Ranking minibinder variants against a Kurthia PadR protein

The target is a transcription regulator PadR N-terminal domain-containing protein from Kurthia, possibly just one domain of it: MFVKLFILGILSKKNFHPYMILKIFERVVEIDPSFKISDGKLYYHFDSLLKKNYITAVETVALENRPDKTVYTITESGQQYLRDLIYQSFDNILLTNVQSLYIPILFLDYVKLDQVVIILDEVIVRESQRIGTIERVAEHPELTNIAHLQLIFSHASKSYDDNLTWLAQLRDSLKKHLQSTTERKKEPGTEQK

The starting design is a 91-residue minibinder: SKEQGAQIVKDNTTMARGDKELKRRVVRILRNLGGFADPDYREELDAALDRLQAAADAEDGDDEVFEAAAKDVQAVLNKAGAFERYFKRLQ

In silico complex, binder last:
């Protein structure tokens, strides 16, 4: 899911050869190695998007003579799919994997921020209940005597609280950005690389 | 807090005006907040949530009816202590 989102997001910014997309993706892996995939898997997803008409080849300029130098662009249906993938990434977030939002966050210029804020409000409430449930389970009499299990619950509880705080901070940051954007005209191309 | 709860309801209902799918999301937000509510209020809360759901699903999509139903849910959530417990989690 995140690989297709990344390819579409990068191609929404500029037309690229697939090799350049792979080189840009390597920077994401430098930040978080859990995103590492094989080159073959990246090309597989690229071909899947091409077959589904979410991306298409752009004719090369006369000075580019190599067939493997084909540059691609996102289509209208690809732009809609990108929007859907971004919203779905926020809808499907769990406190066990907030890093799944790292890539979608890079492409928020392509979606409605007010809709993202509403999704985050839902997710934060939902996941806040889950933490409460986990805490009640950890207090169950049958589980309190298992020595290493309490270490697991302690780590999970602290980790989930930190991630929940981060989601709330993200939601608040987007609300501030939305208020600022509403006060002035929308302009494309303000995202950082 | 009571004020933060009112702001969540106002912000989400305002954003949901004219949009049936966003109204349904507001219903889910408020239903999930009900998980923090004192169980003694379960019946009253469920009745208010059912009215809110019906307003969200209505063919005519009257925003004022939906917003009034959302304020009714908000009032029950306040009485049930749901917002206080929720915002304490977010500290």
């Amino acid at each position: 899911m995140f690989v297709k989102l990344f390819i579409l997001g990068i191609l929404s910014k500029k037309n690229f050869h697939p090799y350049m997309i792979l080189k840009i993706f390597e920077r994401v892996v430098e930040i978080d190695p859990s995103f590492k995939i094989s080159d073959g898997k990246l090309y597989y997803h690229f071909d899947s998007l091409l077959k589904k008409n979410y991306i298409t080849a752009v004719e090369t300029v006369a000075l580019e003579n190599r067939p493997d130098k084909t540059v691609y662009t996102i289509t209208e249906s690809g732009q809609q799919y990108l929007r859907d993938l971004i919203y779905q990434s926020f809808d499907n977030i769990l406190l066990t994997n907030v890093q799944s939002l790292y890539i979608p966050i890079l492409f928020l210029d392509y979606v409605k921020l007010d809709q993202v804020v509403i999704i985050l409000d839902e997710v934060i409430v939902r996941e806040s209940q889950r933490i409460g449930t986990i805490e009640r389970v950890a207090e169950h009499p049958e589980l309190t005597n298992i020595a290493h299990l309490q270490l697991i619950f302690s780590h999970a509880s602290k980790s989930y609280d930190d991630n929940l705080t981060w989601l709330a901070q993200l939601r608040d940051s987007l609300k501030k950005h939305l208020q600022s954007t509403t006060e002035r005209k929308k302009e494309p191309g303000t995202e950082q690389k | 807090s009571k004020e933060q709860g009112a702001q969540i309801v106002k912000d989400n209902t305002t954003m949901a005006r004219g949009d049936k799918e966003l109204k349904r999301r507001v219903v889910r937000i408020l239903r999930n907040l009900g998980g923090f509510a004192d169980p003694d209020y379960r019946e009253e809360l469920d009745a208010a949530l059912d009215r809110l759901q019906a307003a969200a699903d209505a063919e005519d999509g009257d925003d004022e009816v939906f917003e009034a139903a959302a304020k009714d849910v908000q009032a029950v959530l306040n009485k049930a202590g749901a917002f206080e417990r929720y915002f304490k989690r977010l500290q």

The site is a helical surface of the target. Along one stretch, hydrophobic I118, I124 and V125 lie among acidic D114, D121 and E122 and polar S128 and Q129. Target residues D91, E135, D161, L164 and K175 extend the surface, and the binder meets it with helices 1, 2 and 5.

All structures and binding effects here come from computation, and none has been measured in a laboratory. Each variant is built on the best design so far, called the parent sequence, and is compared with it.

1. R89E leaves computed binding about the same. In the parent sequence, R89 on binder helix 5 forms salt bridges with target E135 and D161 and lies against target S128, I131 and L164. Glutamate gives up these contacts and puts a negative charge near E135, while binder Y86 loses touch with target I124. The change looks costly, and the contacts do not explain why it is tolerated. The edit is not kept.

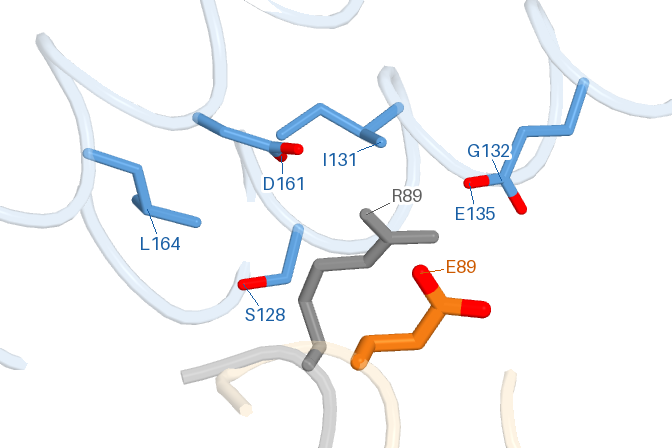
R89E is shown with target S128, I131, E135, D161 and L164, with the old side chain in gray, the new one in orange and the target's residues in blue. Dashes in these pictures mark polar contacts in a single prediction; the text counts only contacts that most of the models share.

2. R25V/F36L ranks far worse. Both positions are on binder helix 2. Before the edits, R25 pairs with target D91 and E122 and rests against target I118 and I119, while binder F36 covers target S128 and Q129. The variant cannot be placed reliably on the target, so its new contacts are unknown. Valine has neither the charge nor the reach of arginine, and leucine lacks the broad aromatic face of phenylalanine. Either loss, or both, could be responsible.

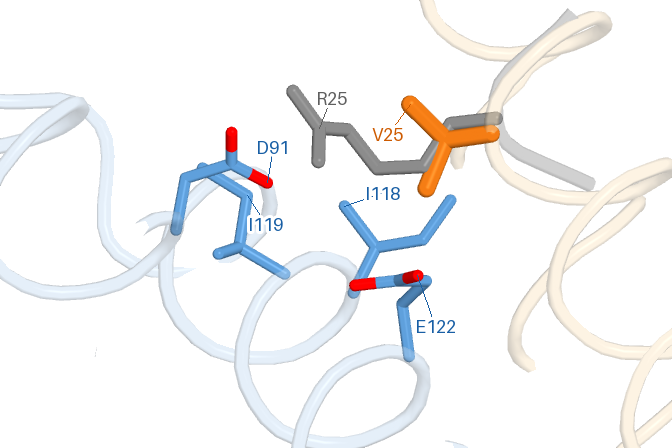
R25V is shown with target D91, I118, I119 and E122.

3. R25T/R89E is predicted to impair binding. Binder T25 still touches target I118 and E122, but it cannot form the salt bridges to target D91 and E122, and binder E89 retains only target I131. Elsewhere, binder R28 loses its hold on target E122, and binder Y86 separates from target I124. Since R89E alone makes little difference, the likely cause is the loss of arginine 25 from its acidic surroundings, although the edits may also act together.

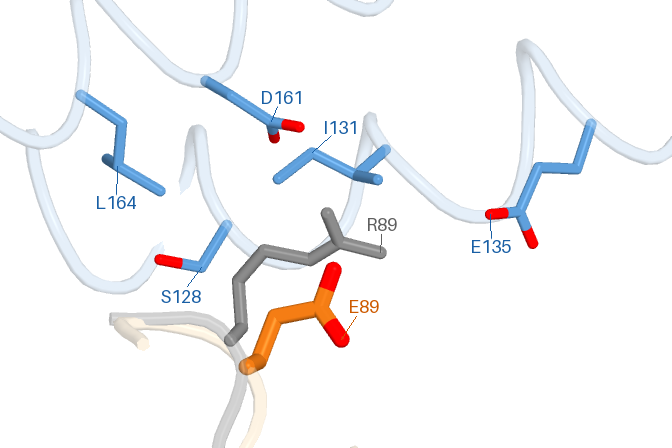
The R89E edit of this pair appears beside target S128, I131, E135, D161 and L164.

4. With G35Y, the ranking is essentially unchanged. Glycine 35, on binder helix 2, only grazes target Q129, whereas tyrosine settles against it. An added contact with a flexible polar side chain may simply be worth little, and the parent sequence keeps its glycine.

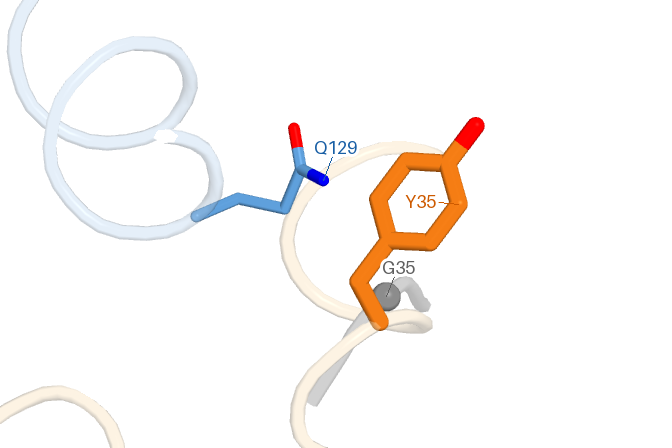
G35Y is shown next to target Q129.

5. The predicted effect of M15N is neutral. On binder helix 1, asparagine touches target D114 and I118 just as methionine does, and binder N12 gains packing against target D121. The shorter, polar side chain seems to cover enough of the same surface to stand in for methionine, but it offers no advantage and is not carried forward.

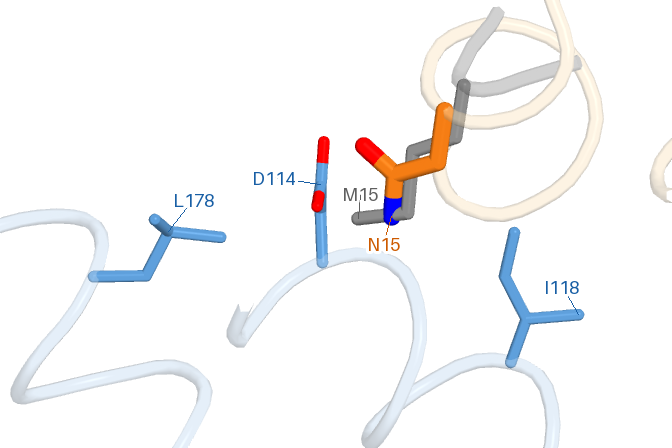
M15N is shown with target D114, I118 and L178.

6. Computed binding goes up with L90F. Leucine 90, on binder helix 5, sits against target I124 and L164. Phenylalanine keeps both and also reaches target A168, which suggests that the larger ring covers this hydrophobic patch more fully. The gain comes even though packing is lost between binder R25 and target E122, and between binder Y86 and target I124. L90F joins the parent sequence.

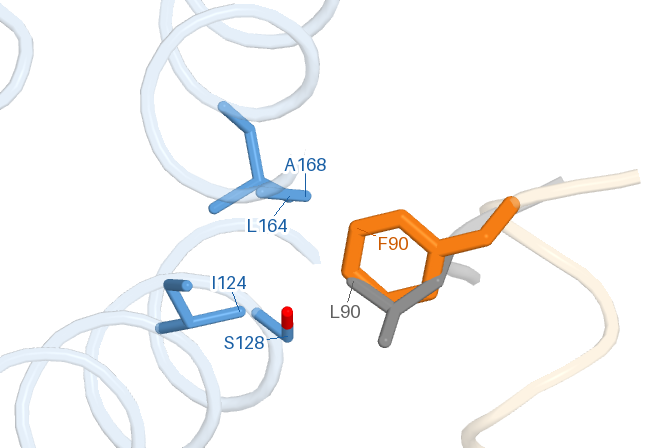
L90F appears among target I124, S128, L164 and A168.

7. D11P/F90Q has a large negative predicted effect. In the parent sequence, D11 on binder helix 1 forms a salt bridge with target K175, and binder F90 lies on target I124, L164 and A168. No dependable bound arrangement emerges for the variant. Proline removes the charge and tends to disrupt a helix, while glutamine brings a polar amide to a hydrophobic patch. Both are plausible causes, and this pair cannot separate them.

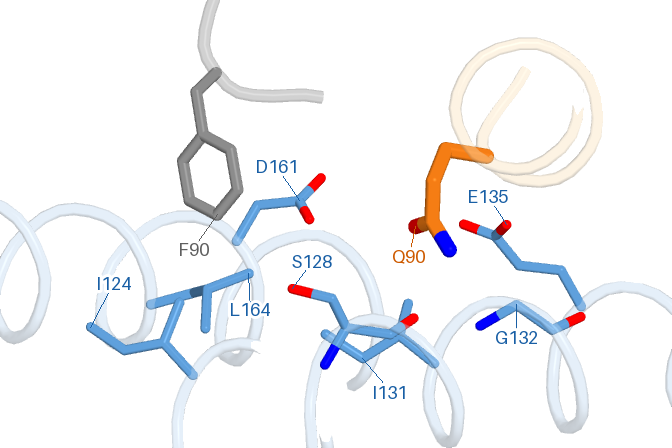
F90Q is shown with the variant overlaid on the parent's pose, near target residues including I124, S128, I131 and L164.

8. G35N ranks about level with the parent sequence. Where the binder's glycine hardly meets target Q129, asparagine lies against it and adds a hydrogen bond. A surface hydrogen bond often just replaces one made with water, which may be why this one brings no clear benefit. Glycine stays.

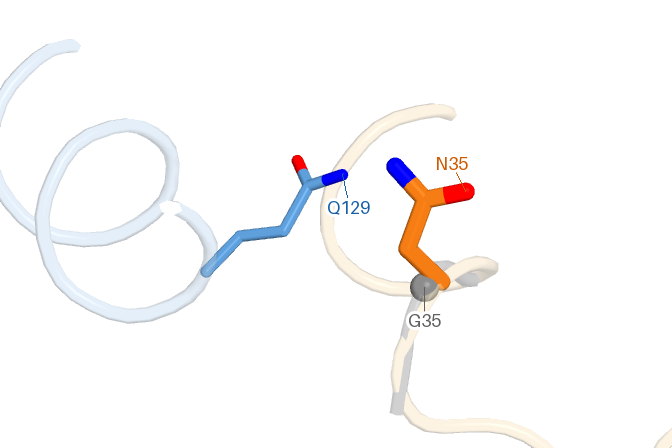
G35N is shown beside target Q129.

9. I29M is predicted to improve binding. Isoleucine 29, on binder helix 2, contacts target D121 and E122, and methionine holds on to both while extending to target V125. Its longer, unbranched side chain probably lets it find hydrophobic surface that the stiffer isoleucine misses. The parent sequence now carries I29M/L90F.

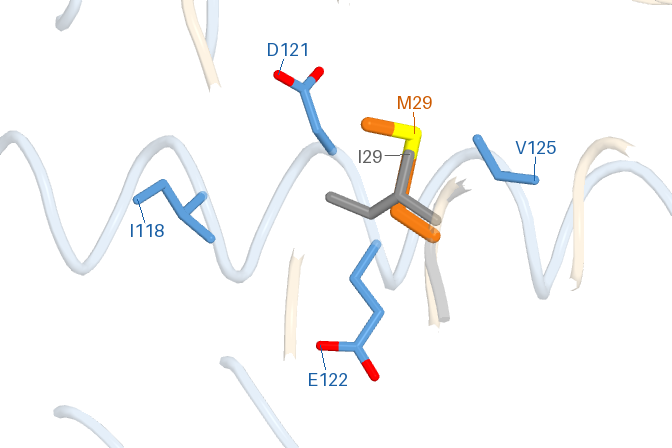
I29M is shown with target I118, D121, E122 and V125.

10. M15Y/N32D ranks better. In the current parent sequence, M15 touches target D114, V117 and I118, and tyrosine adds target L178 to these. On binder helix 2, N32 has a backbone hydrogen bond with target Q129, whereas aspartate only skims target V125, R126 and Q129. Binder N12 also loses its packing against target D121. The wider reach of the tyrosine ring is an appealing explanation, but aspartate near the positive R126 could contribute too, and neither edit is tested alone. Both are carried forward.

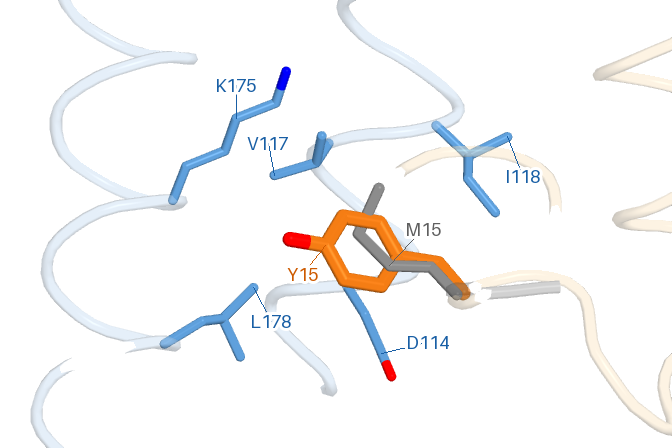
M15Y appears with target D114, V117, I118, K175 and L178.

11. With R28L, computed binding goes down. Arginine 28, on binder helix 2, both rests against target E122 and forms a salt bridge with it. Leucine preserves the contact but not the charge pairing, and binder R25 stops packing against E122 as well. The likely lesson is that this acidic spot is better served by a positive partner than by a hydrophobic one. R28 is retained.

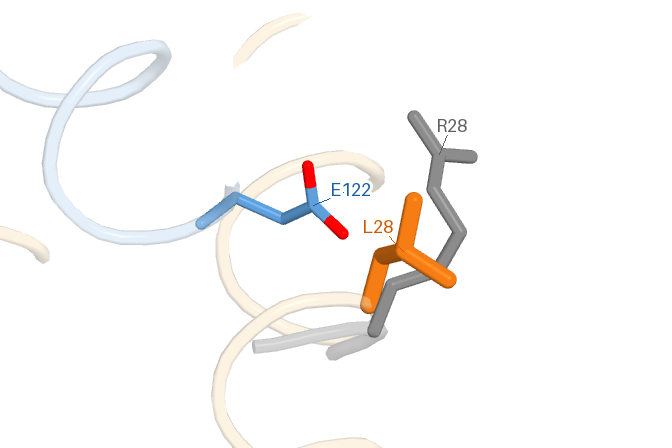
R28L is shown next to target E122.

12. V26F is predicted to impair binding severely. Valine 26, on binder helix 2, has only a glancing contact with target I118. Phenylalanine makes no consistent contact with the target, and binder I8 loses its packing against target D121. These small changes do not account for so large a drop. One possibility is that the bulky ring crowds the binder's own helices and shifts the face they present. The parent sequence keeps valine.

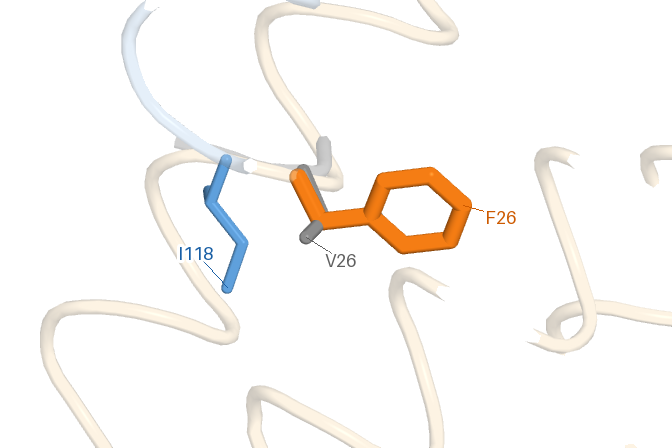
V26F is shown with target I118.

13. The predicted effect of Y86L is negative. Tyrosine 86, on binder helix 5, lies across target V125 and S128, which leucine scarcely reaches. Binder I8 and M29 also lose contact with target D121. The aromatic ring appears to span a gap that the shorter side chain cannot, and it may help seat the rest of the interface. The edit is dropped.

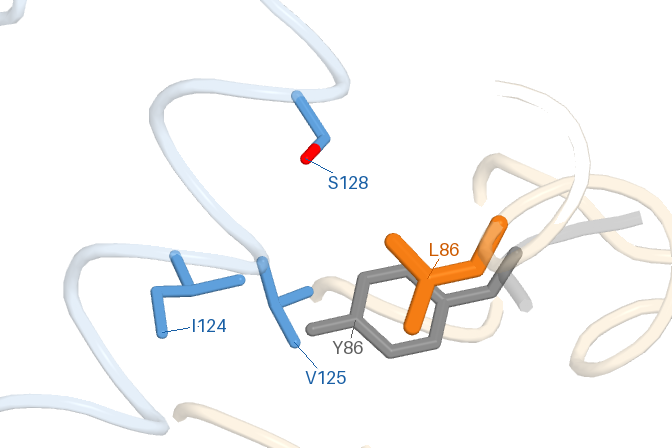
Y86L appears beside target I124, V125 and S128.

14. Computed binding holds steady with G35S. Serine turns the glycine's marginal contact with target Q129 into packing and a hydrogen bond, and binder D32 now meets Q129 too. As with tyrosine and asparagine at this position, closer engagement of Q129 seems to count for little, so the parent sequence is unchanged.

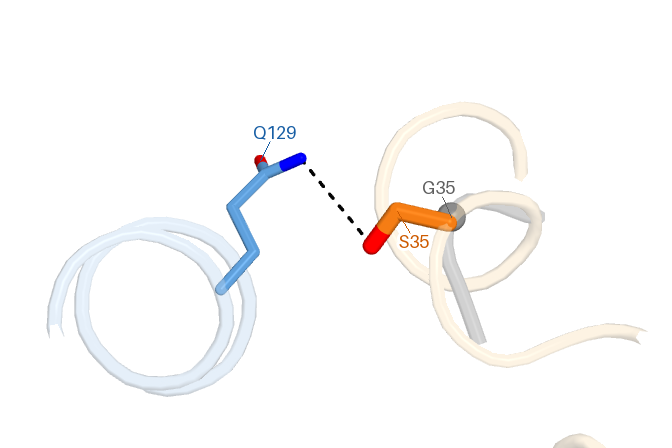
G35S is shown alongside target Q129.

15. M29G ranks far below the parent sequence. The binder's methionine lies across target D121, E122 and V125, while glycine makes only faint contact with the last two. Packing also disappears between binder I8 and target D121, and between binder R25 and target E122. Removing the side chain probably leaves a hollow in the middle of the interface, and glycine may loosen helix 2 as well. Methionine stays.

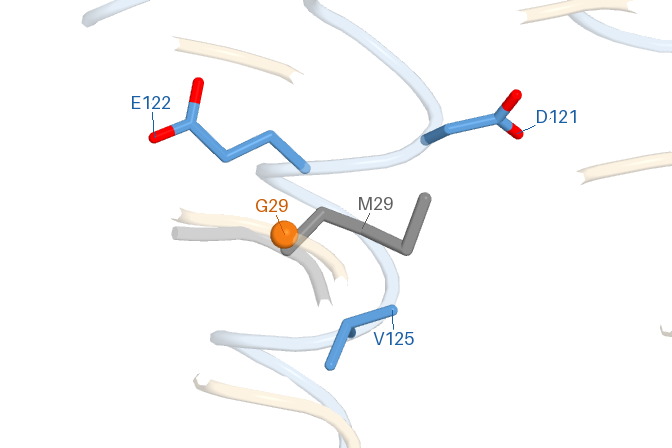
M29G is shown with target D121, E122 and V125.

The best design overall is variant 10, which carries M15Y/I29M/N32D/L90F: SKEQGAQIVKDNTTYARGDKELKRRVVRMLRDLGGFADPDYREELDAALDRLQAAADAEDGDDEVFEAAAKDVQAVLNKAGAFERYFKRFQ

It ranks far better than the starting design, and its interface is predicted with confidence.

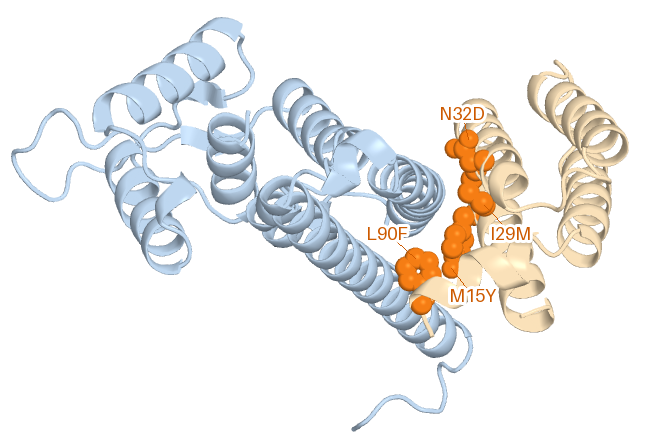
The whole final complex is shown with the target in pale blue, the binder in pale orange and the side chains that differ from the start as orange spheres.

For this target, the predictions favor side chains long or broad enough to reach its hydrophobic patches. The clearest cases are methionine at binder position 29, which extends to target V125, and phenylalanine at 90, which covers target I124, L164 and A168. Tyrosine at binder position 86 is preferred to leucine against target V125 and S128. Binder Y15, which reaches target L178, is favored in combination with binder D32, although their separate contributions are unknown.

The predictions also favor positive charge facing target D91 and E122. Binder R28 has the most direct support, and R25 appears important too, though it is only changed alongside other edits. Other polar contacts seem to matter less: reversing the charge at binder position 89 leaves computed binding much the same, as does adding a hydrogen bond from position 35 to target Q129.

The changes to avoid, by these predictions, are shrinking binder positions 29 or 86, removing the positive charges near target E122, and putting a bulky ring at binder position 26, even though that residue hardly meets the target. The pairs R25V/F36L and D11P/F90Q are also strongly disfavored, so keeping the binder's D11 and F36 is the cautious choice.